# A nanobody on the acidic face of a DUF1659 domain

## The covered surface

Let's begin with the surface that the binder covers. It combines strands, a helix and the loops between them, and it carries many acidic side chains, with a few threonines and greasy residues in between. It belongs to a DUF1659 domain-containing protein from Bacillota, and the binder is a nanobody. Every structure here, and every gain, loss or tie, is a computed estimate; nothing has been measured.

Target sequence: MSTYTLRRSCRLIDERKNKLDVEYFLIEEFSLKEQCKTYGIKVETRENGKLTDTCSVSDVSVKQDEAIYILEKMADYEVTAVTARDVIEDMAL

Starting nanobody: QVQLQESGGGLVQAGGSLRLSCAASGSSVSSNEITWYRQAPGKQREWVATMFPNGNAMYASSVEGRFTLSRDNAKNTVYLQMNSLKPEDTAVYYCNLYRSGVRYWGQGTQVTVSS

Predicted structure:
Amino acid sequence: MSTYTLRRSCRLIDERKNKLDVEYFLIEEFSLKEQCKTYGIKVETRENGKLTDTCSVSDVSVKQDEAIYILEKMADYEVTAVTARDVIEDMAL
Amino acid sequence: QVQLQESGGGLVQAGGSLRLSCAASGSSVSSNEITWYRQAPGKQREWVATMFPNGNAMYASSVEGRFTLSRDNAKNTVYLQMNSLKPEDTAVYYCNLYRSGVRYWGQGTQVTVSS
Repeated sequence: MSTYTLRRSCRLIDERKNKLDVEYFLIEEFSLKEQCKTYGIKVETRENGKLTDTCSVSDVSVKQDEAIYILEKMADYEVTAVTARDVIEDMAL
Repeated sequence: QVQLQESGGGLVQAGGSLRLSCAASGSSVSSNEITWYRQAPGKQREWVATMFPNGNAMYASSVEGRFTLSRDNAKNTVYLQMNSLKPEDTAVYYCNLYRSGVRYWGQGTQVTVSS
């Protein structure tokens, strides 16, 4: 059972005036292996209201504040769903 | 039809600089996410840097502070300025344009950094 909490969102206007909406969710899951909650990140990208991409990365950290830090850094840079996994994997090293 | 052409690779000594170009046709670099990847022989493809549609750029930790993305909309080209090059930067560099679920790749340009 996973819980998704919207933490940040942003709207980008590309140079062609298309609206891209990006939403960043904290994923909270109970891990039987770890016997505790683990935290992940989900990113959704919408183009003019239509969902075009999604990326979910589970088990980014056992610490909520670490997952939130990564999520907020991604939101500050307006990272979209298609690049989200590369960024998360680089930052969680 | 979207096509990408990388150029600017070559042989350079450690500490040197190169500028790679990714010229696009069939789609605008200013409207799409443009990413550089690199791949050394026998290794997995590695994310290097991405320019987002709004012009923001993000870099892998291994290259941050040394590599810089820029964009020339009139030439429909993205550049990767690579400074302070190290032997571990040796790879084929690929640019990628992503649009609405489809990735378009160039053929790559070789960068070789000698010690």

Residues are numbered straight along each chain, not by an antibody scheme. In the starting model, binder Glu33 in CDR1 hydrogen-bonds to target Thr80 and Thr83. CDR2 lies along the same region, with Phe52 on Val79 and Met58 on Tyr77 and Val87. CDR3 reaches the strands, where Tyr98 meets Asp53 and Ser100 meets Glu47. We change this binder one step at a time, always comparing with the parent sequence, the best design so far.

## CDR1 and CDR2 over Thr80, Thr83 and Val87

The first step is E33I + N32Y, both in CDR1. Incorporating this pair is predicted to reduce affinity, so the parent sequence stays. Glu33 loses its hydrogen bonds to target Thr80 and Thr83, and Ile33 only packs against Thr80. Position 32 has no steady contact before or after. A greasy side chain probably can't replace the polar contacts, though the pair doesn't isolate either substitution.

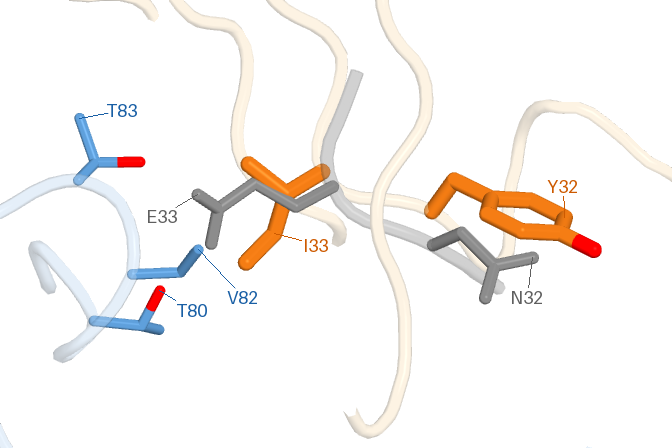
Close-up of E33I + N32Y, with the old side chains gray, the new ones orange and target residues Thr80, Val82 and Thr83 blue. Each close-up shows one of several predicted models, with close polar atoms joined by dashes; a bond that most other predictions lack is treated as absent in the text.

Next, E33A + S31T, again in CDR1. If this pair is applied to the binder, binding is predicted to go down, and by a lot; we don't keep it. In the parent, Ser31 just grazes target Asp14 while Glu33 holds the two threonines. The variant's model is too uncertain to give new contacts. Alanine is small and nonpolar, so losing Glu33's hydrogen bonds is a likely cost, but Thr31 can't be judged here.

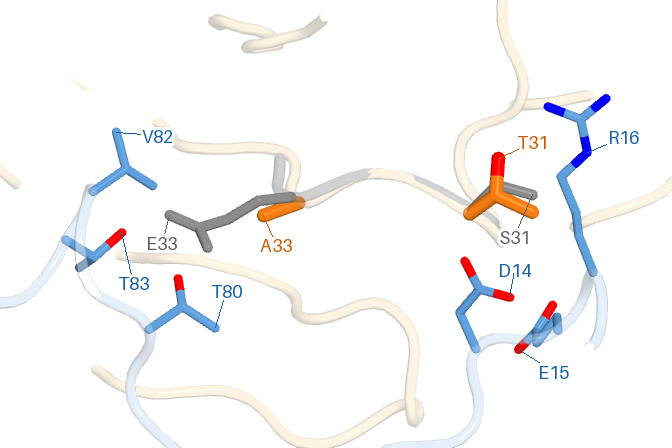
Close-up of E33A + S31T, the variant laid onto the earlier design's pose, with target residues including Asp14, Glu15, Arg16, Thr80 and Thr83.

Now M58R + R103N, one substitution in CDR2 and one in CDR3. This pair likely makes a much looser binder than the parent sequence, as predicted, and is set aside. Met58 packs on target Tyr77 and Val87, and Arg103 packs on Val82. No reliable placement emerges for either replacement. A charged arginine may suit the greasy side of that patch poorly, but the two changes remain tangled.

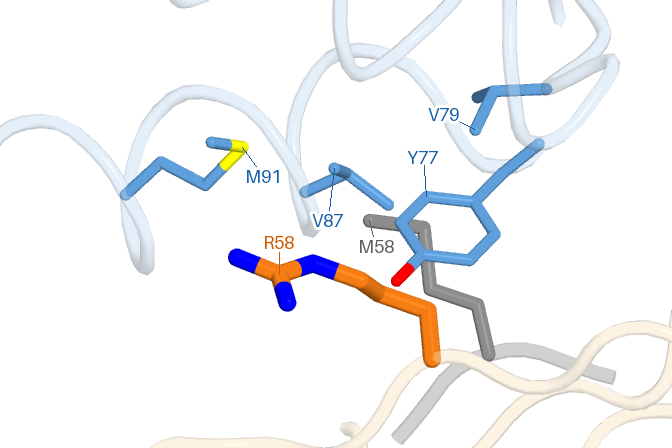
Close-up of M58R, with target residues Tyr77, Val79, Val87 and Met91.

The following step is E33A alone. In terms of binding, it is predicted to be a large step backward from the parent sequence, which therefore stands. This is the useful control: removing Glu33's side chain is enough for a heavy predicted loss, without any change at Ser31. The new contacts can't be read with confidence, but alanine has no polar group to offer target Thr80 and Thr83.

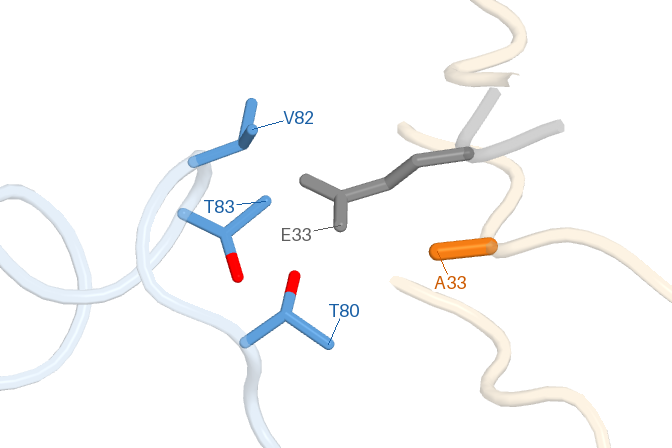
Close-up of E33A, with target residues Thr80, Val82 and Thr83.

We move to CDR2 with T50M. The annotation here is affinity-reducing, strongly so, by prediction, and the parent sequence is retained. Thr50 packs on target Thr83. Methionine is longer and lacks threonine's hydroxyl, so it may fit this spot badly; the model doesn't place it firmly enough to show how.

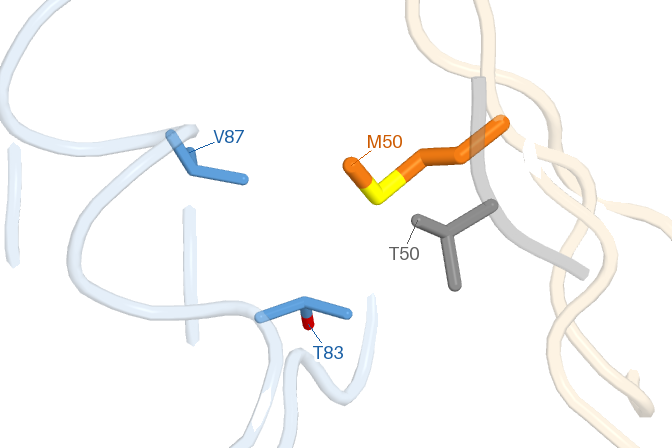
Close-up of T50M, with target residues Thr83 and Val87.

Then comes N56S + S100G, in CDR2 and CDR3. What this pair does to binding, as computed, is leave it about as it is, and we don't carry it forward. Asn56 only grazes target Tyr77, whereas Ser56 packs on it. Meanwhile Ser100 hydrogen-bonds to target Glu47, and Gly100, with no side chain to offer, makes no steady contact. The small gain and the loss may offset each other.

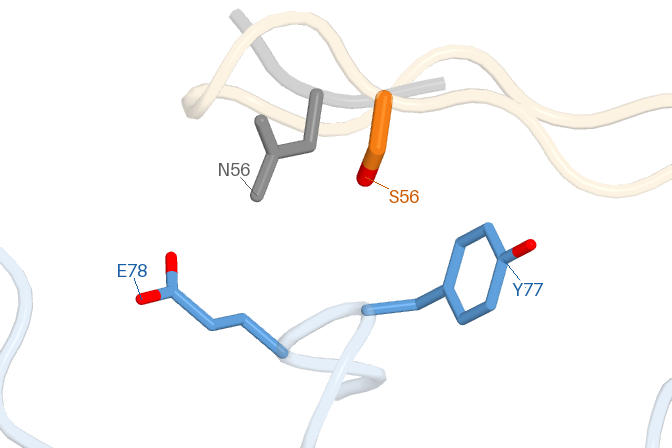
Close-up of N56S, with target residues Tyr77 and Glu78.

The next step is E33A + N54D. Incorporating it is predicted to reduce affinity sharply, and the parent sequence stays. Asn54, in CDR2, hydrogen-bonds to and packs on target Glu78. Aspartate would put a negative charge beside another, which is unlikely to help. But E33A alone already carries a large predicted loss, so N54D's own share is unknown, and the variant's contacts are not resolved.

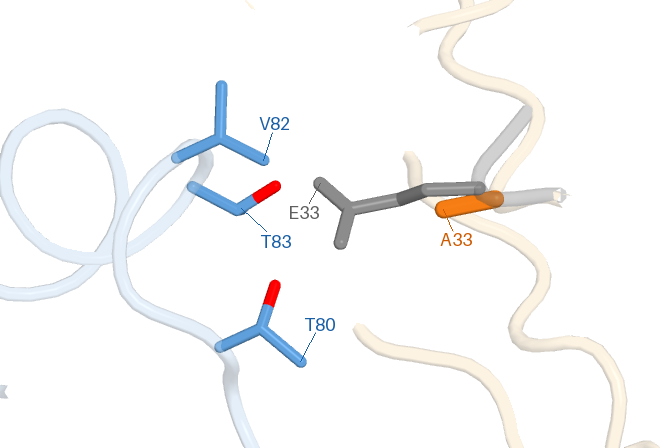
Close-up of E33A, the variant laid onto the earlier design's pose, with target residues Thr80, Val82 and Thr83.

What about a closer relative of glutamate? The substitution is E33Q. If it is applied to the binder, binding is predicted to go far down, so Glu33 remains. Glutamine is similar in size and still polar, but it has no negative charge. That suggests the acid itself matters opposite target Thr80 and Thr83, although the model leaves the new side chain's contacts unclear.

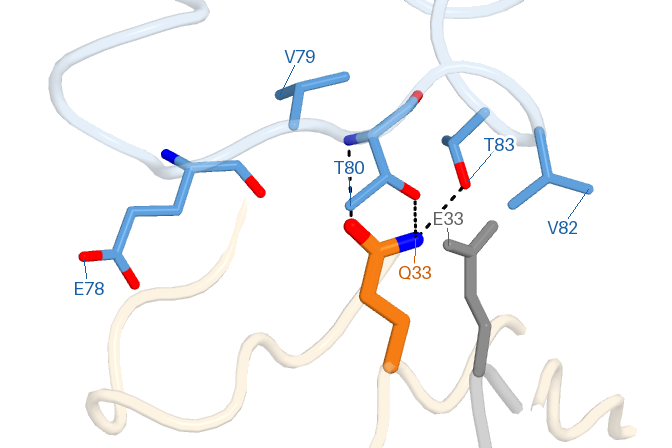
Close-up of E33Q, with target residues including Glu78, Thr80 and Thr83.

Back at position 50, we try T50I. It likely makes the binder much looser than the parent sequence, again as a prediction, and Thr50 stays. Isoleucine is branched like threonine, but it is bulkier and has no hydroxyl. Like methionine, it swaps a small polar side chain for a larger greasy one next to target Thr83, and again no dependable contacts can be described.

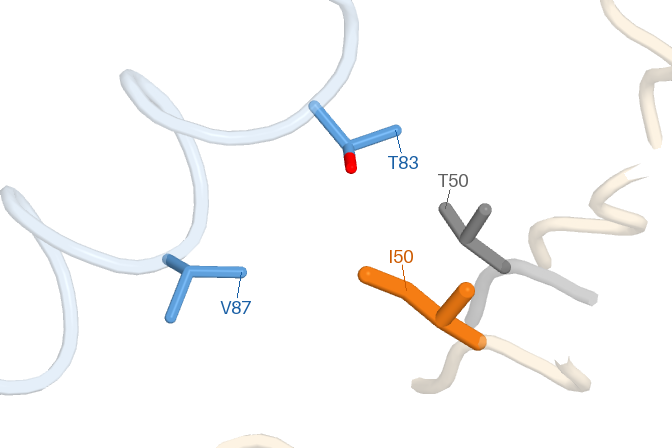
Close-up of T50I, with target residues Thr83 and Val87.

## Phe52, Met58 and the loop around Val79

Here is F52Y + R99Q, in CDR2 and CDR3. In terms of binding, the pair is predicted to be neither a gain nor a loss relative to the parent sequence, which we keep. Tyr52 still packs on target Val79 and adds a hydrogen bond to Thr83. Arg99 sits near target Arg16, a like charge, and Gln99 merely brushes it. Met58 gains packing on Val79, while Ser100 loses its hydrogen bond to Glu47. These changes plausibly balance out.

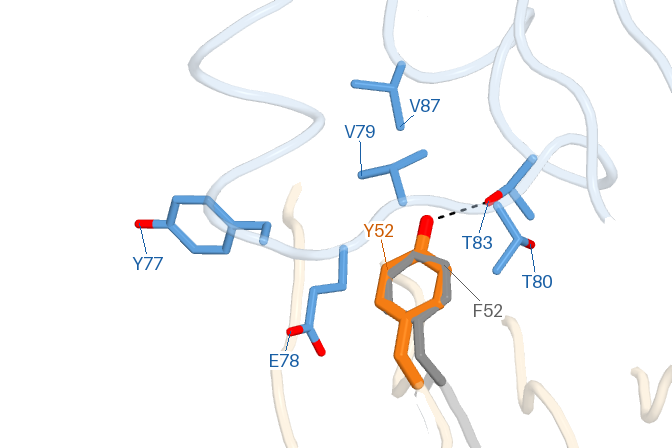
Close-up of F52Y, with target residues including Tyr77, Glu78, Val79, Thr80 and Thr83.

The same position now takes F52R, alone. The annotation is affinity-reducing, by prediction, and Phe52 remains. Arg52 packs on target Glu78 and its side chain hydrogen-bonds to that residue's backbone, but Phe52's packing on Val79 is gone. So are Thr50's packing on Thr83 and Ser100's hydrogen bond to Glu47. The new polar contacts probably don't repay what is lost.

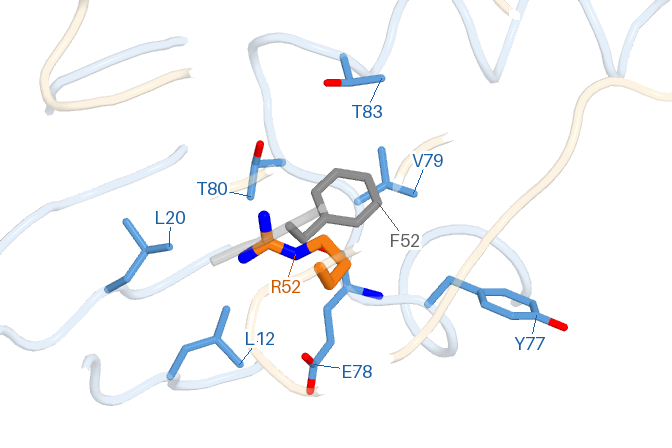
Close-up of F52R, with target residues including Leu12, Glu78, Val79, Thr80 and Thr83.

Next is E33Y + G101R, in CDR1 and CDR3. What this pair does to binding is weaken it greatly, in prediction, and it isn't adopted. Glu33 starts with its hydrogen bonds to target Thr80 and Thr83; Gly101 only skims Asp53. Tyrosine has a hydroxyl but no negative charge, in line with the case for an acid at 33. Arg101 could contribute to the loss too, and the model can't settle the question.

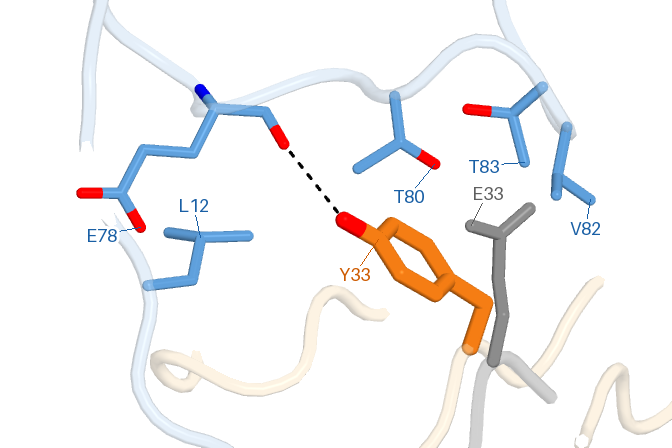
Close-up of E33Y, with target residues including Leu12, Glu78, Thr80 and Thr83.

Then M58F + G101F, in CDR2 and CDR3. Incorporating the pair is predicted to reduce affinity by a large margin, so the parent sequence stands. Met58 packs on target Tyr77 and Val87, and Gly101 lightly touches Asp53. Phenylalanine is also greasy, but it is more rigid than methionine and may not settle as well. Two bulky aromatics arrive together, however, and neither has a trustworthy placement.

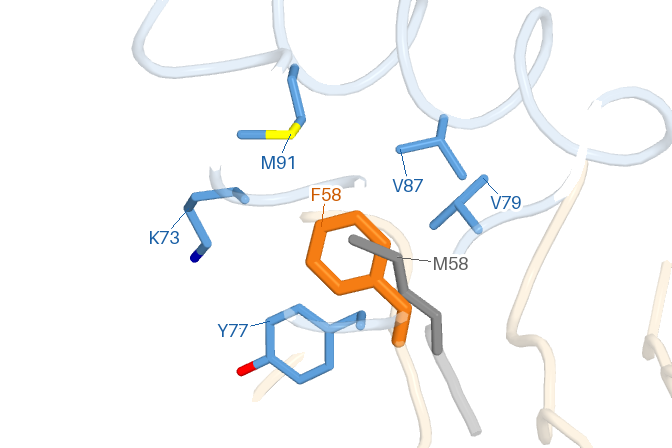
Close-up of M58F, with target residues including Tyr77, Val79 and Val87.

## The CDR2 edge and CDR1 beside Glu15

At the edge of CDR2 we make A57T. If it is applied to the binder, binding is predicted to go up, and Thr57 joins the parent sequence. Ala57 makes slight contact with target Tyr77, and Thr57 does just the same. The contacts therefore don't explain the gain.

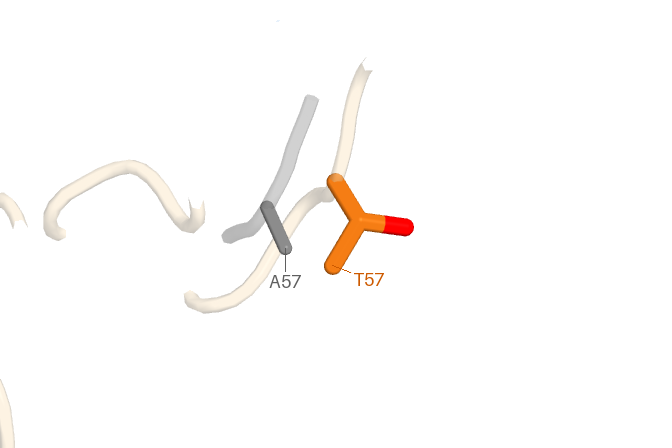
Close-up of A57T, where no target residue is close enough to be drawn.

On that new parent, the step is S30F + N56E, in CDR1 and CDR2. It likely makes a looser binder than the parent sequence, as predicted, and is dropped. Phe30 touches target Glu15 no more firmly than Ser30 did. Asn56 lightly touches Asp76 and Tyr77; Glu56 keeps only the touch on Tyr77. An added acid near Asp76 could be repelled, but the pair doesn't prove that.

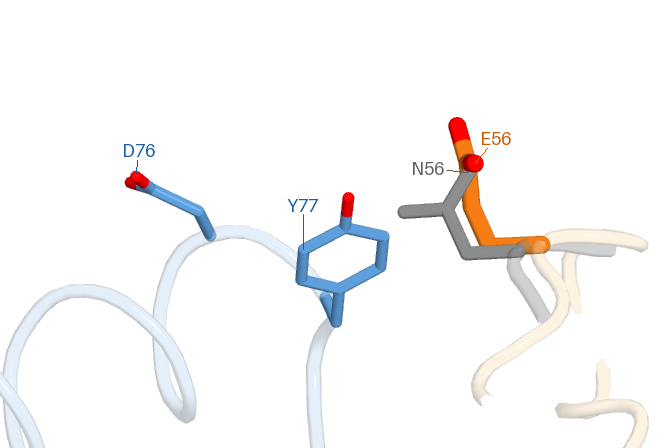
Close-up of N56E, with target residues Asp76 and Tyr77.

Now P53V + R103K, in CDR2 and CDR3. In terms of binding, this is predicted to be about level with the parent sequence, which continues unchanged. Pro53 skims target Thr80, whereas Val53 packs on Leu12. Arg103's side chain hydrogen-bonds to the backbone of Val82, and Lys103 only packs there. A greasy contact gained and a polar one lost may roughly cancel.

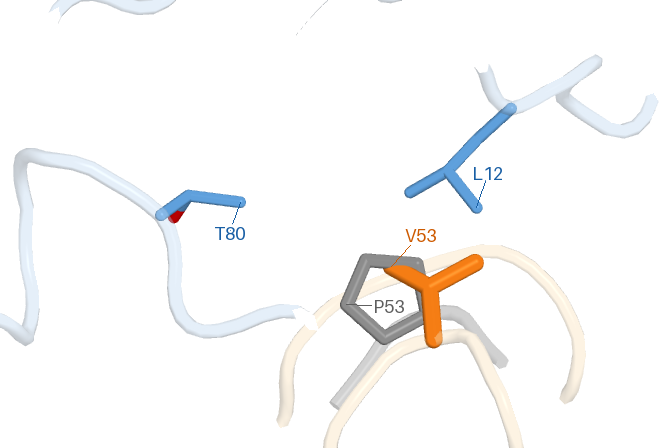
Close-up of P53V, with target residues Leu12 and Thr80.

Turning to CDR1, we have S28T + S31R. The annotation is affinity-enhancing, by prediction, and both substitutions enter the parent sequence. Ser28 has no steady contact, while Thr28 hydrogen-bonds to target Glu15. Ser31 already packs on Asp14 and Glu15; Arg31 keeps that packing and its side chain hydrogen-bonds to the backbone of Ile13. A positive charge plausibly suits this acidic corner, though the two gains aren't separated.

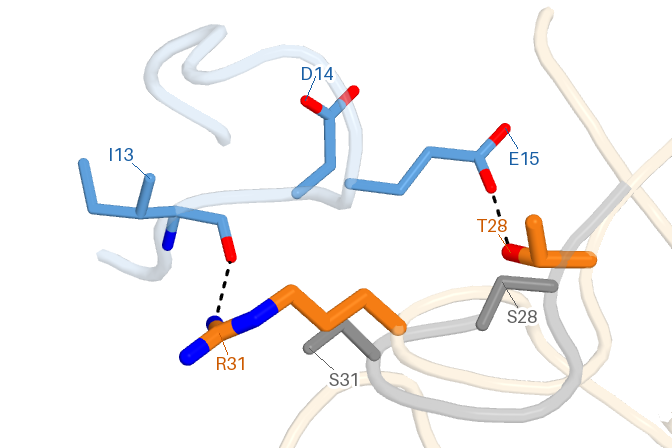
Close-up of S28T + S31R, with target residues Ile13, Asp14 and Glu15.

The same loop then takes R31T + N32Y. What this pair does to binding is strengthen it, in prediction, so both are carried forward. Arg31's contacts with Ile13, Asp14 and Glu15 give way to Thr31 packing on target Arg16. Asn32 gives up a hydrogen bond to Glu15, and Tyr32 has no steady contact. Elsewhere, Ser30 packs on Glu15, Pro53 packs on Leu20, and Arg71 forms a salt bridge with Glu15, but Thr28, Arg99 and Arg103 each lose a contact. This mixed ledger doesn't clearly explain the gain.

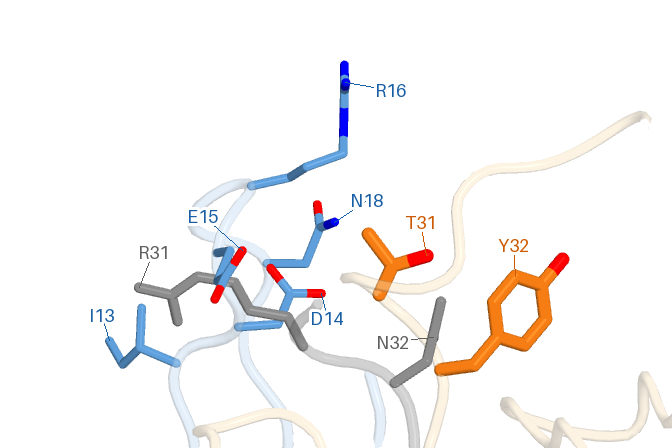
Close-up of R31T + N32Y, with target residues including Ile13, Asp14, Glu15 and Arg16.

That last parent is the best design overall. It differs from the start by S28T, S31T, N32Y and A57T, and is predicted to bind far more tightly.

Final nanobody: QVQLQESGGGLVQAGGSLRLSCAASGSTVSTYEITWYRQAPGKQREWVATMFPNGNTMYASSVEGRFTLSRDNAKNTVYLQMNSLKPEDTAVYYCNLYRSGVRYWGQGTQVTVSS

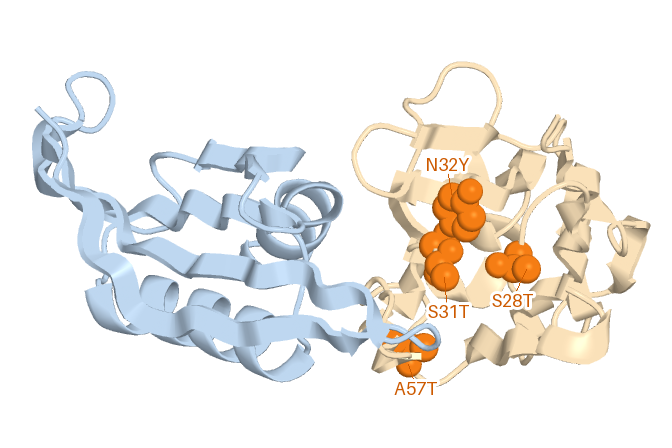
The whole final complex, with the target pale blue, the binder pale orange and the side chains that differ from the start shown as orange spheres.

## What this target wants from a binder

The predictions favor an acid at binder position 33, facing target Thr80 and Thr83. Alanine and glutamine each bring a large predicted loss on their own, and isoleucine and tyrosine fare poorly in pairs. At position 50 they favor the small, polar threonine beside Thr83, over methionine or isoleucine.

At position 52 they favor an aromatic that packs on Val79. Phenylalanine serves, tyrosine is tolerated alongside R99Q, and arginine costs affinity. Methionine at 58 is the safer choice against Tyr77 and Val87, but both alternatives were tested in pairs, so that lesson is softer.

Around Asp14 and Glu15, the predictions favor the reworked CDR1, with Thr28, Thr31 and Tyr32. More positive charge isn't simply better, since Arg31 gives way to threonine in a pair that gains. In the final model, Arg71 and Arg99 still form salt bridges with target acids: Arg71 with Glu15, and Arg99 with Asp14 and Glu47. Thr57 is favored too, for reasons the contacts don't show.

What to avoid, then, is losing the acid at 33, putting greasy bulk at 50 or placing a charge at 52. Be wary, more tentatively, of new acids at 54 or 56, close to the target's own.